Biochemist: The target is quinol monooxygenase YgiN, from Chloroflexota.

Target sequence: METHVIIGFKIKPDQVDKFTTHIKKIIPDTRSFEGCIDVGFYFNSDDENDLVVFESWESRAHYEKYFAWRTETGALGAIASYLDDEPSIRYLTKSDI

Starting antibody Fv, numbered sequentially along each chain: VH: QVQLQESGPGLVKPSETLSLTCTVSGSSLNNYFWHWVRQPPGKGLEGLGVIFDSGLAFYNSALMSRVTISKDNSKSQVSLKMSSLTAADTAVYYCARGLWLSGLGVWGQGTTVTVSS VL: DIQMTQSPSSLSASLGDRVTISCSASQGIDGLLNWYQQKPDGTVKLLIYYTSKLHSGVPSRFSGSGSGTDYTLTISSLQPEDIATYYCQQSLGNIITFGGGTKLEIK

Folding the sequences together gives this model.
Amino acid sequence: METHVIIGFKIKPDQVDKFTTHIKKIIPDTRSFEGCIDVGFYFNSDDENDLVVFESWESRAHYEKYFAWRTETGALGAIASYLDDEPSIRYLTKSDI
Amino acid sequence: QVQLQESGPGLVKPSETLSLTCTVSGSSLNNYFWHWVRQPPGKGLEGLGVIFDSGLAFYNSALMSRVTISKDNSKSQVSLKMSSLTAADTAVYYCARGLWLSGLGVWGQGTTVTVSS
Amino acid sequence: DIQMTQSPSSLSASLGDRVTISCSASQGIDGLLNWYQQKPDGTVKLLIYYTSKLHSGVPSRFSGSGSGTDYTLTISSLQPEDIATYYCQQSLGNIITFGGGTKLEIK
Repeated sequence: METHVIIGFKIKPDQVDKFTTHIKKIIPDTRSFEGCIDVGFYFNSDDENDLVVFESWESRAHYEKYFAWRTETGALGAIASYLDDEPSIRYLTKSDI
Repeated sequence: QVQLQESGPGLVKPSETLSLTCTVSGSSLNNYFWHWVRQPPGKGLEGLGVIFDSGLAFYNSALMSRVTISKDNSKSQVSLKMSSLTAADTAVYYCARGLWLSGLGVWGQGTTVTVSS
Repeated sequence: DIQMTQSPSSLSASLGDRVTISCSASQGIDGLLNWYQQKPDGTVKLLIYYTSKLHSGVPSRFSGSGSGTDYTLTISSLQPEDIATYYCQQSLGNIITFGGGTKLEIK
């Protein structure tokens, strides 16, 4: 079952450019990771420190293997340094509405 | 309020398999990381492993051949199995609920397991 | 696995004292360091996550700091209920590891 992941990052003041630069470096490996369908990035028009990431994966297990890989390679630790607190995360399945 | 309660045998024999269950009330299992942690008498805390929502699990490298963690969402249970027990496996066993940055925010009370002939 | 070294292993202090406990990781952990309190009855509670963020309900006398490999838990004014063993724990990898613990007693 395809899994869609919405991640909300609250980026520390004055860290947006550094965060964006870092994400640009690592995102090719995300897009090529087994089971990754799509990744899109959206800033909140009313809050430049609020970044929403919309991801699509072939399954929840594919996403979790990717997450675990980023954890083991230290990439999540680096991402955490730009953030104020725990990101929001929602896991979604497509509705036929 | 979320509560975690470990259950299982208090006394087991060497070479047998330990089976523990963590029953979760006040929360679904979804979207959290579930950990097992143990503490041998007079010693510190030792992480045994973690299970993700999909069932993907990771285990302490020293124990990974003997440990399996599983979950049953319909029963709100997270289980630990550990084979080939020895006296060194005598410990208090805890389950705990975690998130990525926010640590292990909810712990069970722990259950004592003694491995003895 | 990442090794966590805590010091001191035990500590005795007077009520109202400022208490400092140190934790060192075998590699940089990017601030992914949590602190736990274990009461004598075995109850474990999260105190501080992500180096310095207080968990809900934790008194403000507890604070954390550090970076890289070196982290510190501080109790600004020791209270009777702070009798416990304190553990640091890293979450950089998928498998968490704990320090050896610091047993805190009040004189």

Structural biologist: All the structures and binding effects here come from computation, not measurement.

Biochemist: What happens with methionine in place of heavy Leu101, in CDR-H3?

Structural biologist: It is predicted to strengthen binding. Leucine lies against the target's Glu86 and Pro87. Methionine keeps a backbone hydrogen bond to Glu86 and trades Pro87 for Ala80, Leu83 and Asp85, while light Leu32 also comes to rest on Ala80. The flexible, unbranched side chain probably fits better between the target's helix and loop. This becomes the best design so far.

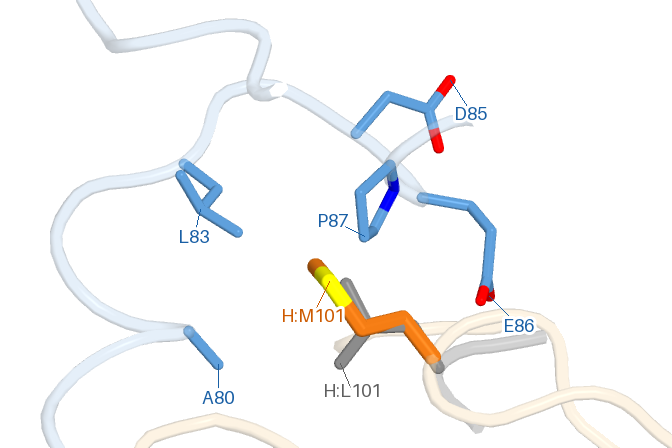
Methionine (orange) in place of heavy Leu101 (gray), with target Ala80, Leu83, Asp85, Glu86 and Pro87 in blue. The close-ups each come from a single predicted structure, whose polar contacts are dashed; the description keeps to bonds found in a majority of the models.

Biochemist: Building on that, what about phenylalanine in place of light Leu32, in CDR-L1?

Structural biologist: That is computed to be strongly unfavorable. The ring keeps leucine's contact with target Ala80 and adds Gly77, but heavy Trp100 and Met101 lose their backbone hydrogen bonds to target Glu86. The extra bulk may displace CDR-H3.

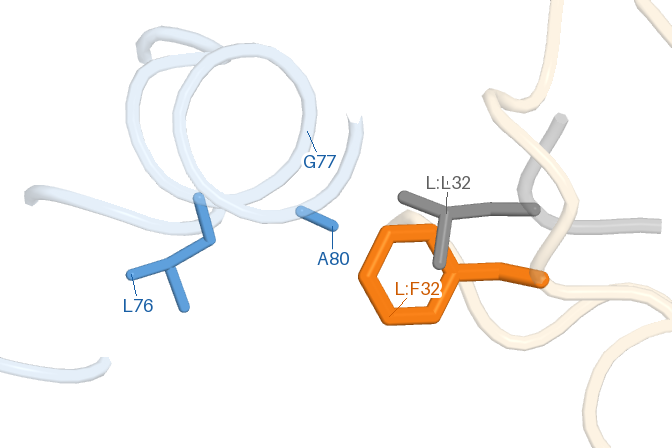
Phenylalanine in place of light Leu32, with target Leu76, Gly77 and Ala80.

Biochemist: And arginine in place of heavy Met101?

Structural biologist: The variant is predicted to bind far more weakly. Arginine leaves methionine's site for target Phe67 and Thr71, hydrogen bonding to the latter, and heavy Trp100 loses target Ala80 and Leu83. Despite the acidic residues nearby, this spot seems to suit a nonpolar side chain, so methionine stays.

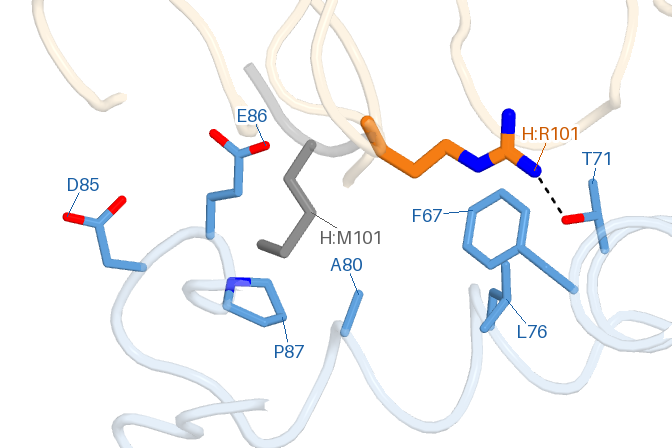
Arginine in place of heavy Met101, with target Phe67, Thr71, Ala80 and Glu86.

Biochemist: How does threonine in place of light Leu32 fare?

Structural biologist: It is predicted to weaken binding greatly. Threonine gives up target Ala80 and only grazes Gly77, and heavy Trp100 slips off target Ala80 and Leu83. Taken with phenylalanine, this suggests that leucine's size and shape help seat CDR-H3.

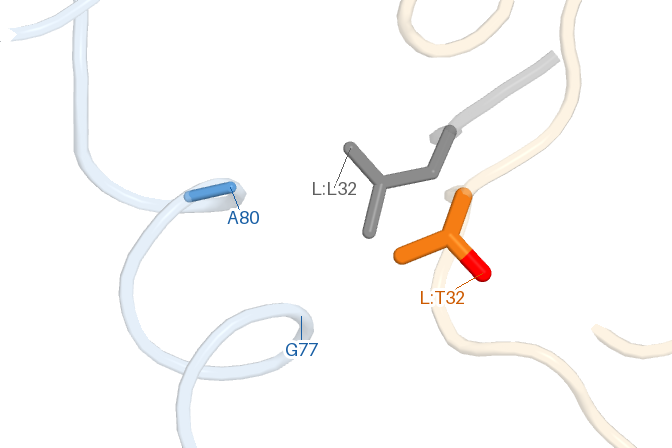
Threonine in place of light Leu32, with target Gly77 and Ala80.

Biochemist: What does serine in place of heavy Phe33 do in CDR-H1?

Structural biologist: The computed effect is very unfavorable. The original ring meets Phe67 on a target helix, whereas serine makes no lasting contact. Heavy Phe52 loses that same target residue, so the rings probably support one another as an aromatic cluster.

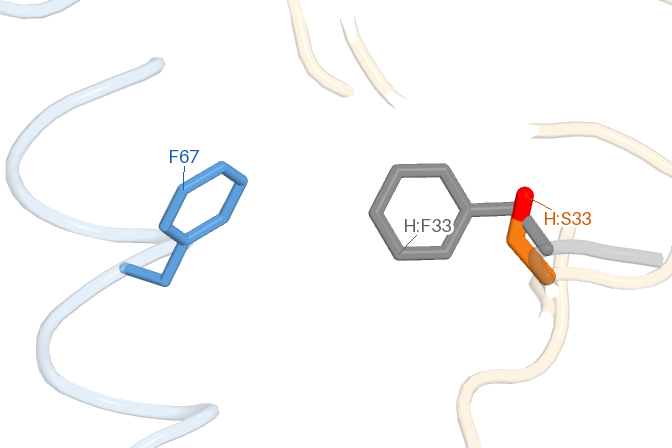
Serine in place of heavy Phe33, with target Phe67.

Biochemist: And asparagine in place of light Lys53, in CDR-L2?

Structural biologist: This variant is predicted to bind more weakly. Lysine hydrogen bonds to the backbone of target Asp84 and lies along Asp85, while asparagine merely brushes them. Both length and positive charge plausibly matter beside this acidic loop.

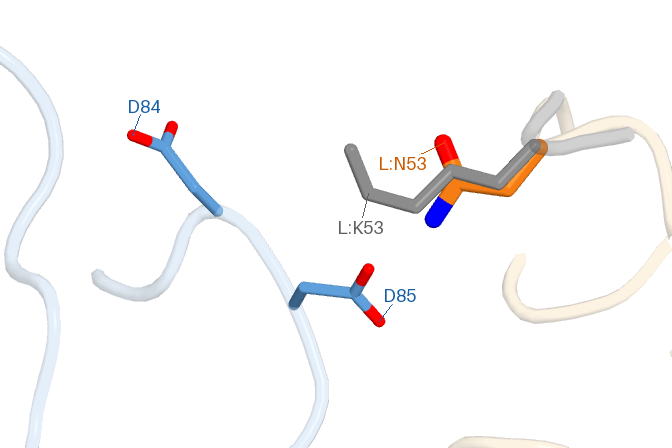
Asparagine in place of light Lys53, with target Asp84 and Asp85.

Biochemist: In the same loop, what about glutamate in place of light Tyr50?

Structural biologist: Binding is predicted to weaken sharply. Tyrosine covers target Ala80 and hydrogen bonds to its backbone. Glutamate does neither and sits at the edge of target Glu86, where like charges may repel. Heavy Trp100 also loses target Ala80 and Leu83.

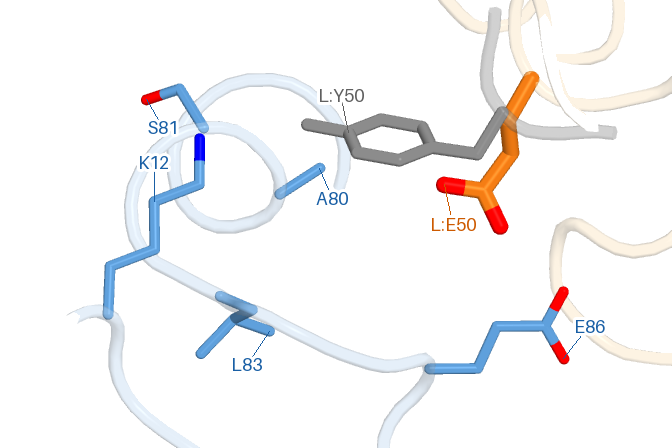
Glutamate in place of light Tyr50, with target Ala80, Ser81, Leu83 and Glu86.

Biochemist: What comes of tyrosine in place of heavy Asn31, in CDR-H1?

Structural biologist: It is computed to be highly unfavorable. Asparagine hydrogen bonds to target Arg60 and touches Tyr91, while the new ring meets Ile89 instead. Heavy Phe33 loses target Phe67 and heavy Asp53 no longer rests on target Arg60, suggesting that the larger residue shifts both heavy loops.

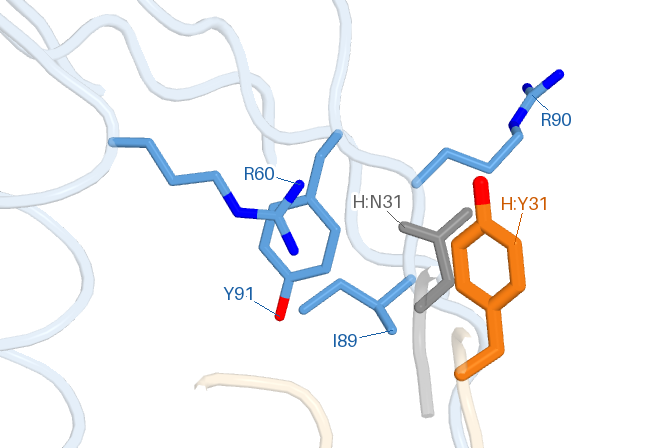
Tyrosine in place of heavy Asn31, with target Arg60, Ile89 and Tyr91.

Biochemist: Suppose we combine arginine in place of heavy Leu56, in CDR-H2, with valine in place of light Leu32?

Structural biologist: The pair is predicted to weaken binding greatly, and the variant cannot be placed reliably on the target. Heavy Leu56 had lain against target Glu64 and Lys65, and light Leu32 against target Ala80. With the new contacts unknown, neither replacement can be singled out.

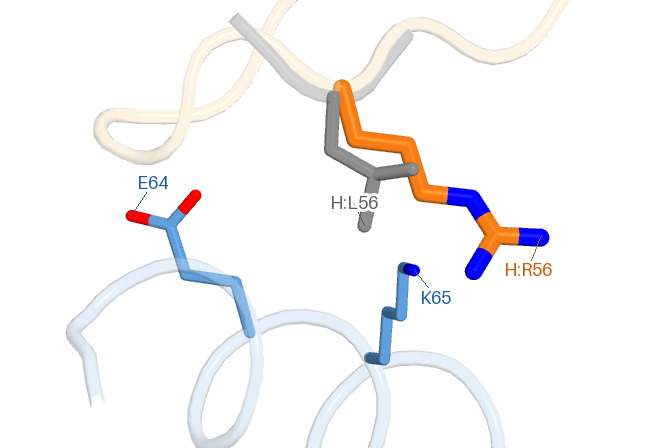
Arginine in place of heavy Leu56, overlaid on the earlier design's pose, with target Glu64 and Lys65.

Biochemist: What about leucine in place of light Asn94, in CDR-L3?

Structural biologist: The variant is predicted to bind more tightly. Asparagine touches target Ala68 and Thr71 and hydrogen bonds to the Ala68 backbone. Leucine gives up that bond but keeps both contacts and extends to Glu72. Covering this helix face with nonpolar surface apparently outweighs the lost bond. This is now the best design so far.

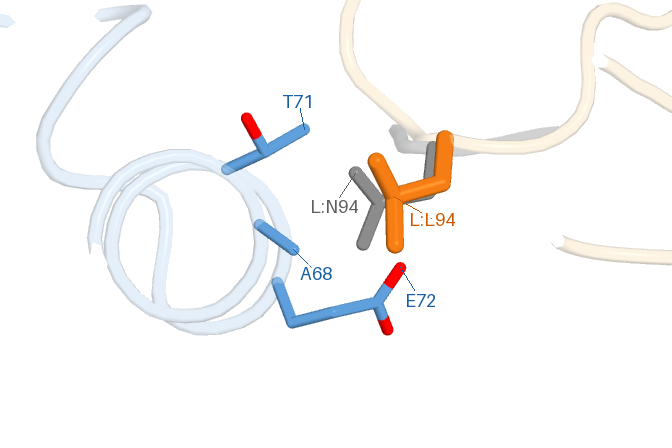
Leucine in place of light Asn94, with target Ala68, Thr71 and Glu72.

Biochemist: From there, what of asparagine in place of light Leu92, with isoleucine in place of light Leu94?

Structural biologist: Predicted binding is essentially unchanged. Either residue at light 92 only skims target Thr71 and Gly77. Isoleucine covers the same helix face as leucine and adds a backbone hydrogen bond to target Glu72, while heavy Met101 loses target Leu83. Neither replacement is kept.

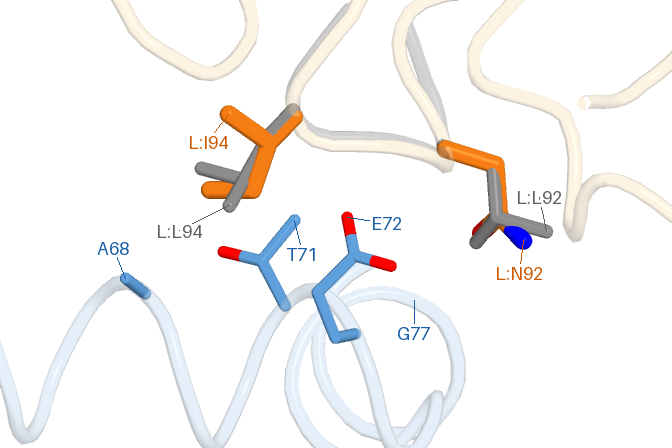
Asparagine in place of light Leu92 and isoleucine in place of light Leu94, with target Ala68, Thr71, Glu72 and Gly77.

Biochemist: And aspartate in place of heavy Phe52, in CDR-H2?

Structural biologist: That is computed to be severely unfavorable, with no trustworthy bound arrangement. Phenylalanine sits against target Glu64 and Phe67. Aspartate would remove an aromatic partner and put negative charge near a glutamate, though that explanation rests on the earlier structure alone.

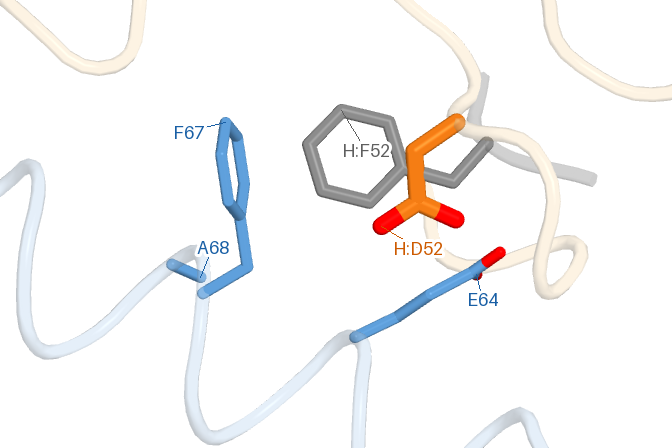
Aspartate in place of heavy Phe52, overlaid on the earlier design's pose, with target Glu64, Phe67 and Ala68.

Biochemist: How about isoleucine in place of heavy Leu56, plus phenylalanine in place of heavy Leu99, in CDR-H3?

Structural biologist: Together they are predicted to weaken binding. Isoleucine keeps target Lys65 but trades Glu64 for Ala61. Phenylalanine keeps target Glu86 and adds Ile89, yet heavy Trp100 loses target Ala80, and heavy Met101 loses target Leu83 and Asp85. CDR-H3 seems less well seated, but either replacement could be responsible.

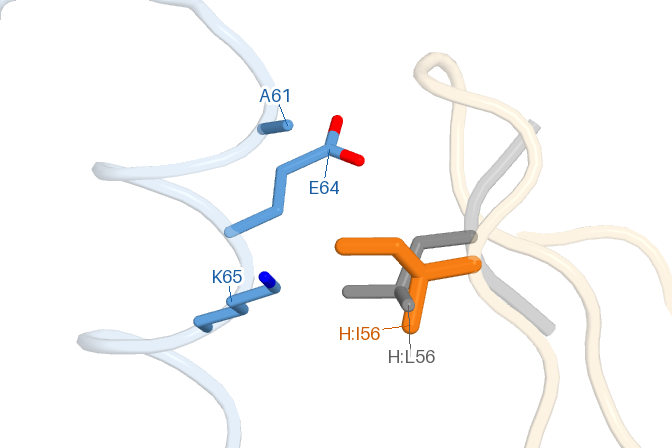
Isoleucine in place of heavy Leu56, with target Ala61, Glu64 and Lys65.

Biochemist: What happens with asparagine in place of heavy Ser102, in CDR-H3, and alanine in place of light Leu92?

Structural biologist: The computed effect is about neutral. Serine's hydrogen bonds to target Glu86 give way to a glancing contact, and alanine stays marginal, near target Thr71. Heavy Trp100 also loses its bond to Glu86, while heavy Met101 gains target Pro87. The contacts don't explain why these losses cost so little. The best design so far stands.

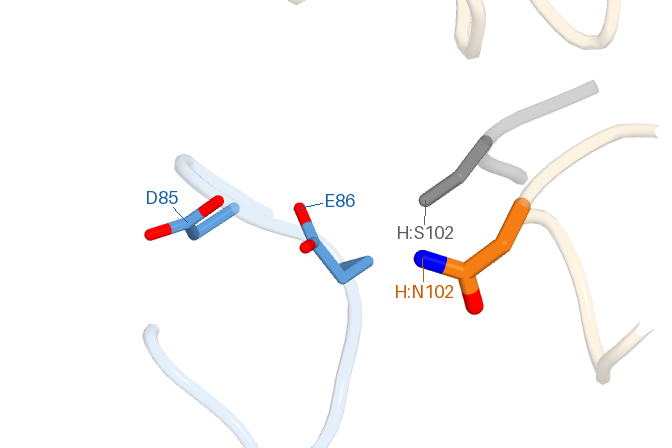
Asparagine in place of heavy Ser102, with target Asp85 and Glu86.

Biochemist: And leucine in place of heavy Asn31, with glycine in place of heavy Phe58, in CDR-H2?

Structural biologist: This combination is predicted to bind more weakly. Leucine retains target Tyr91 but cannot make asparagine's hydrogen bond to Arg60. Glycine removes the ring that lay on target Ala68, and light Leu94 loses that residue too. Both changes may contribute.

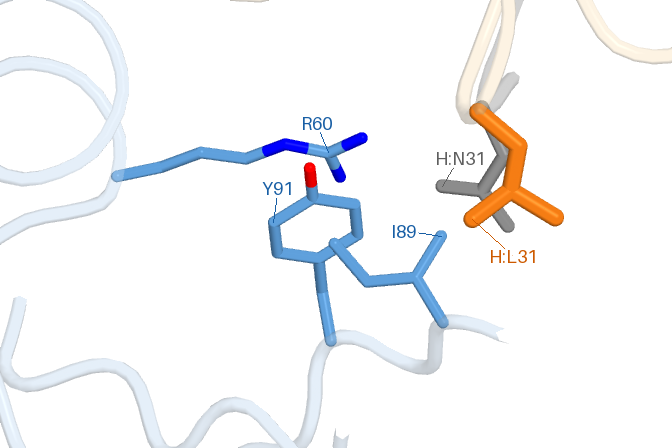
Leucine in place of heavy Asn31, with target Arg60, Ile89 and Tyr91.

Biochemist: What about asparagine in place of light Leu92, with arginine in place of light Gly93, in CDR-L3?

Structural biologist: The pair is predicted to strengthen binding, and both are kept. Light 92 remains peripheral. Where glycine hardly reached target Thr71, arginine lies against Glu72, and light Leu94 gains a backbone hydrogen bond to that glutamate. Opposite charges may help, although no salt bridge appears and arginine is never tested alone.

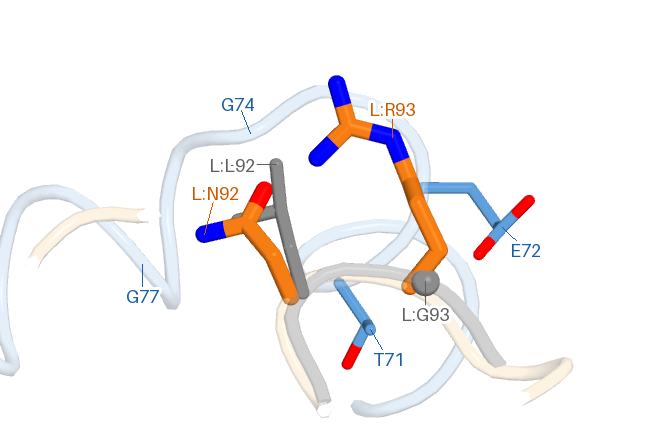
Asparagine in place of light Leu92 and arginine in place of light Gly93, with target Thr71, Glu72, Gly74 and Gly77.

Biochemist: Which design comes out best overall?

Structural biologist: That last variant, carrying heavy Met101 and light Asn92, Arg93 and Leu94. It is predicted to bind far more tightly than the starting antibody, with a confidently modelled interface.

Final sequence: VH: QVQLQESGPGLVKPSETLSLTCTVSGSSLNNYFWHWVRQPPGKGLEGLGVIFDSGLAFYNSALMSRVTISKDNSKSQVSLKMSSLTAADTAVYYCARGLWMSGLGVWGQGTTVTVSS VL: DIQMTQSPSSLSASLGDRVTISCSASQGIDGLLNWYQQKPDGTVKLLIYYTSKLHSGVPSRFSGSGSGTDYTLTISSLQPEDIATYYCQQSNRLIITFGGGTKLEIK

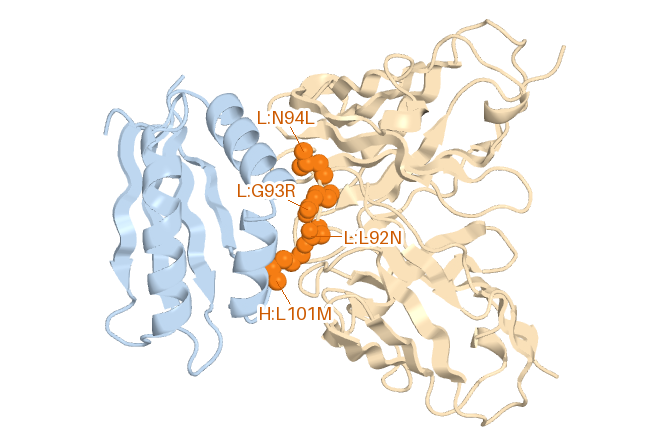
The final complex, with the target pale blue, the binder pale orange and the side chains that differ from the start as orange spheres.

Biochemist: So what does this target want from a binder?

Structural biologist: The predictions favor aromatic rings at heavy 33 and 52 around target Phe67. Heavy Trp100, never itself replaced, spans target Phe67, Leu76, Ala80, Leu83 and Pro87. Around target Ala80, they favor flexible, nonpolar methionine at heavy 101, leucine at light 32 and tyrosine at light 50.

At the edges, they favor a small hydrogen-bonding residue at heavy 31 for target Arg60, lysine at light 53 for the acidic loop, and an aliphatic side chain at light 94, probably helped by arginine at light 93 beside target Glu72. Light 92 appears tolerant.

They argue against resizing light 32, putting a bulky ring at heavy 31, stripping the aromatic cluster, or introducing arginine at heavy 101 or acids at heavy 52 and light 50. A new contact is seldom predicted to pay when it loosens CDR-H3's hold on target Ala80, Leu83 and Glu86.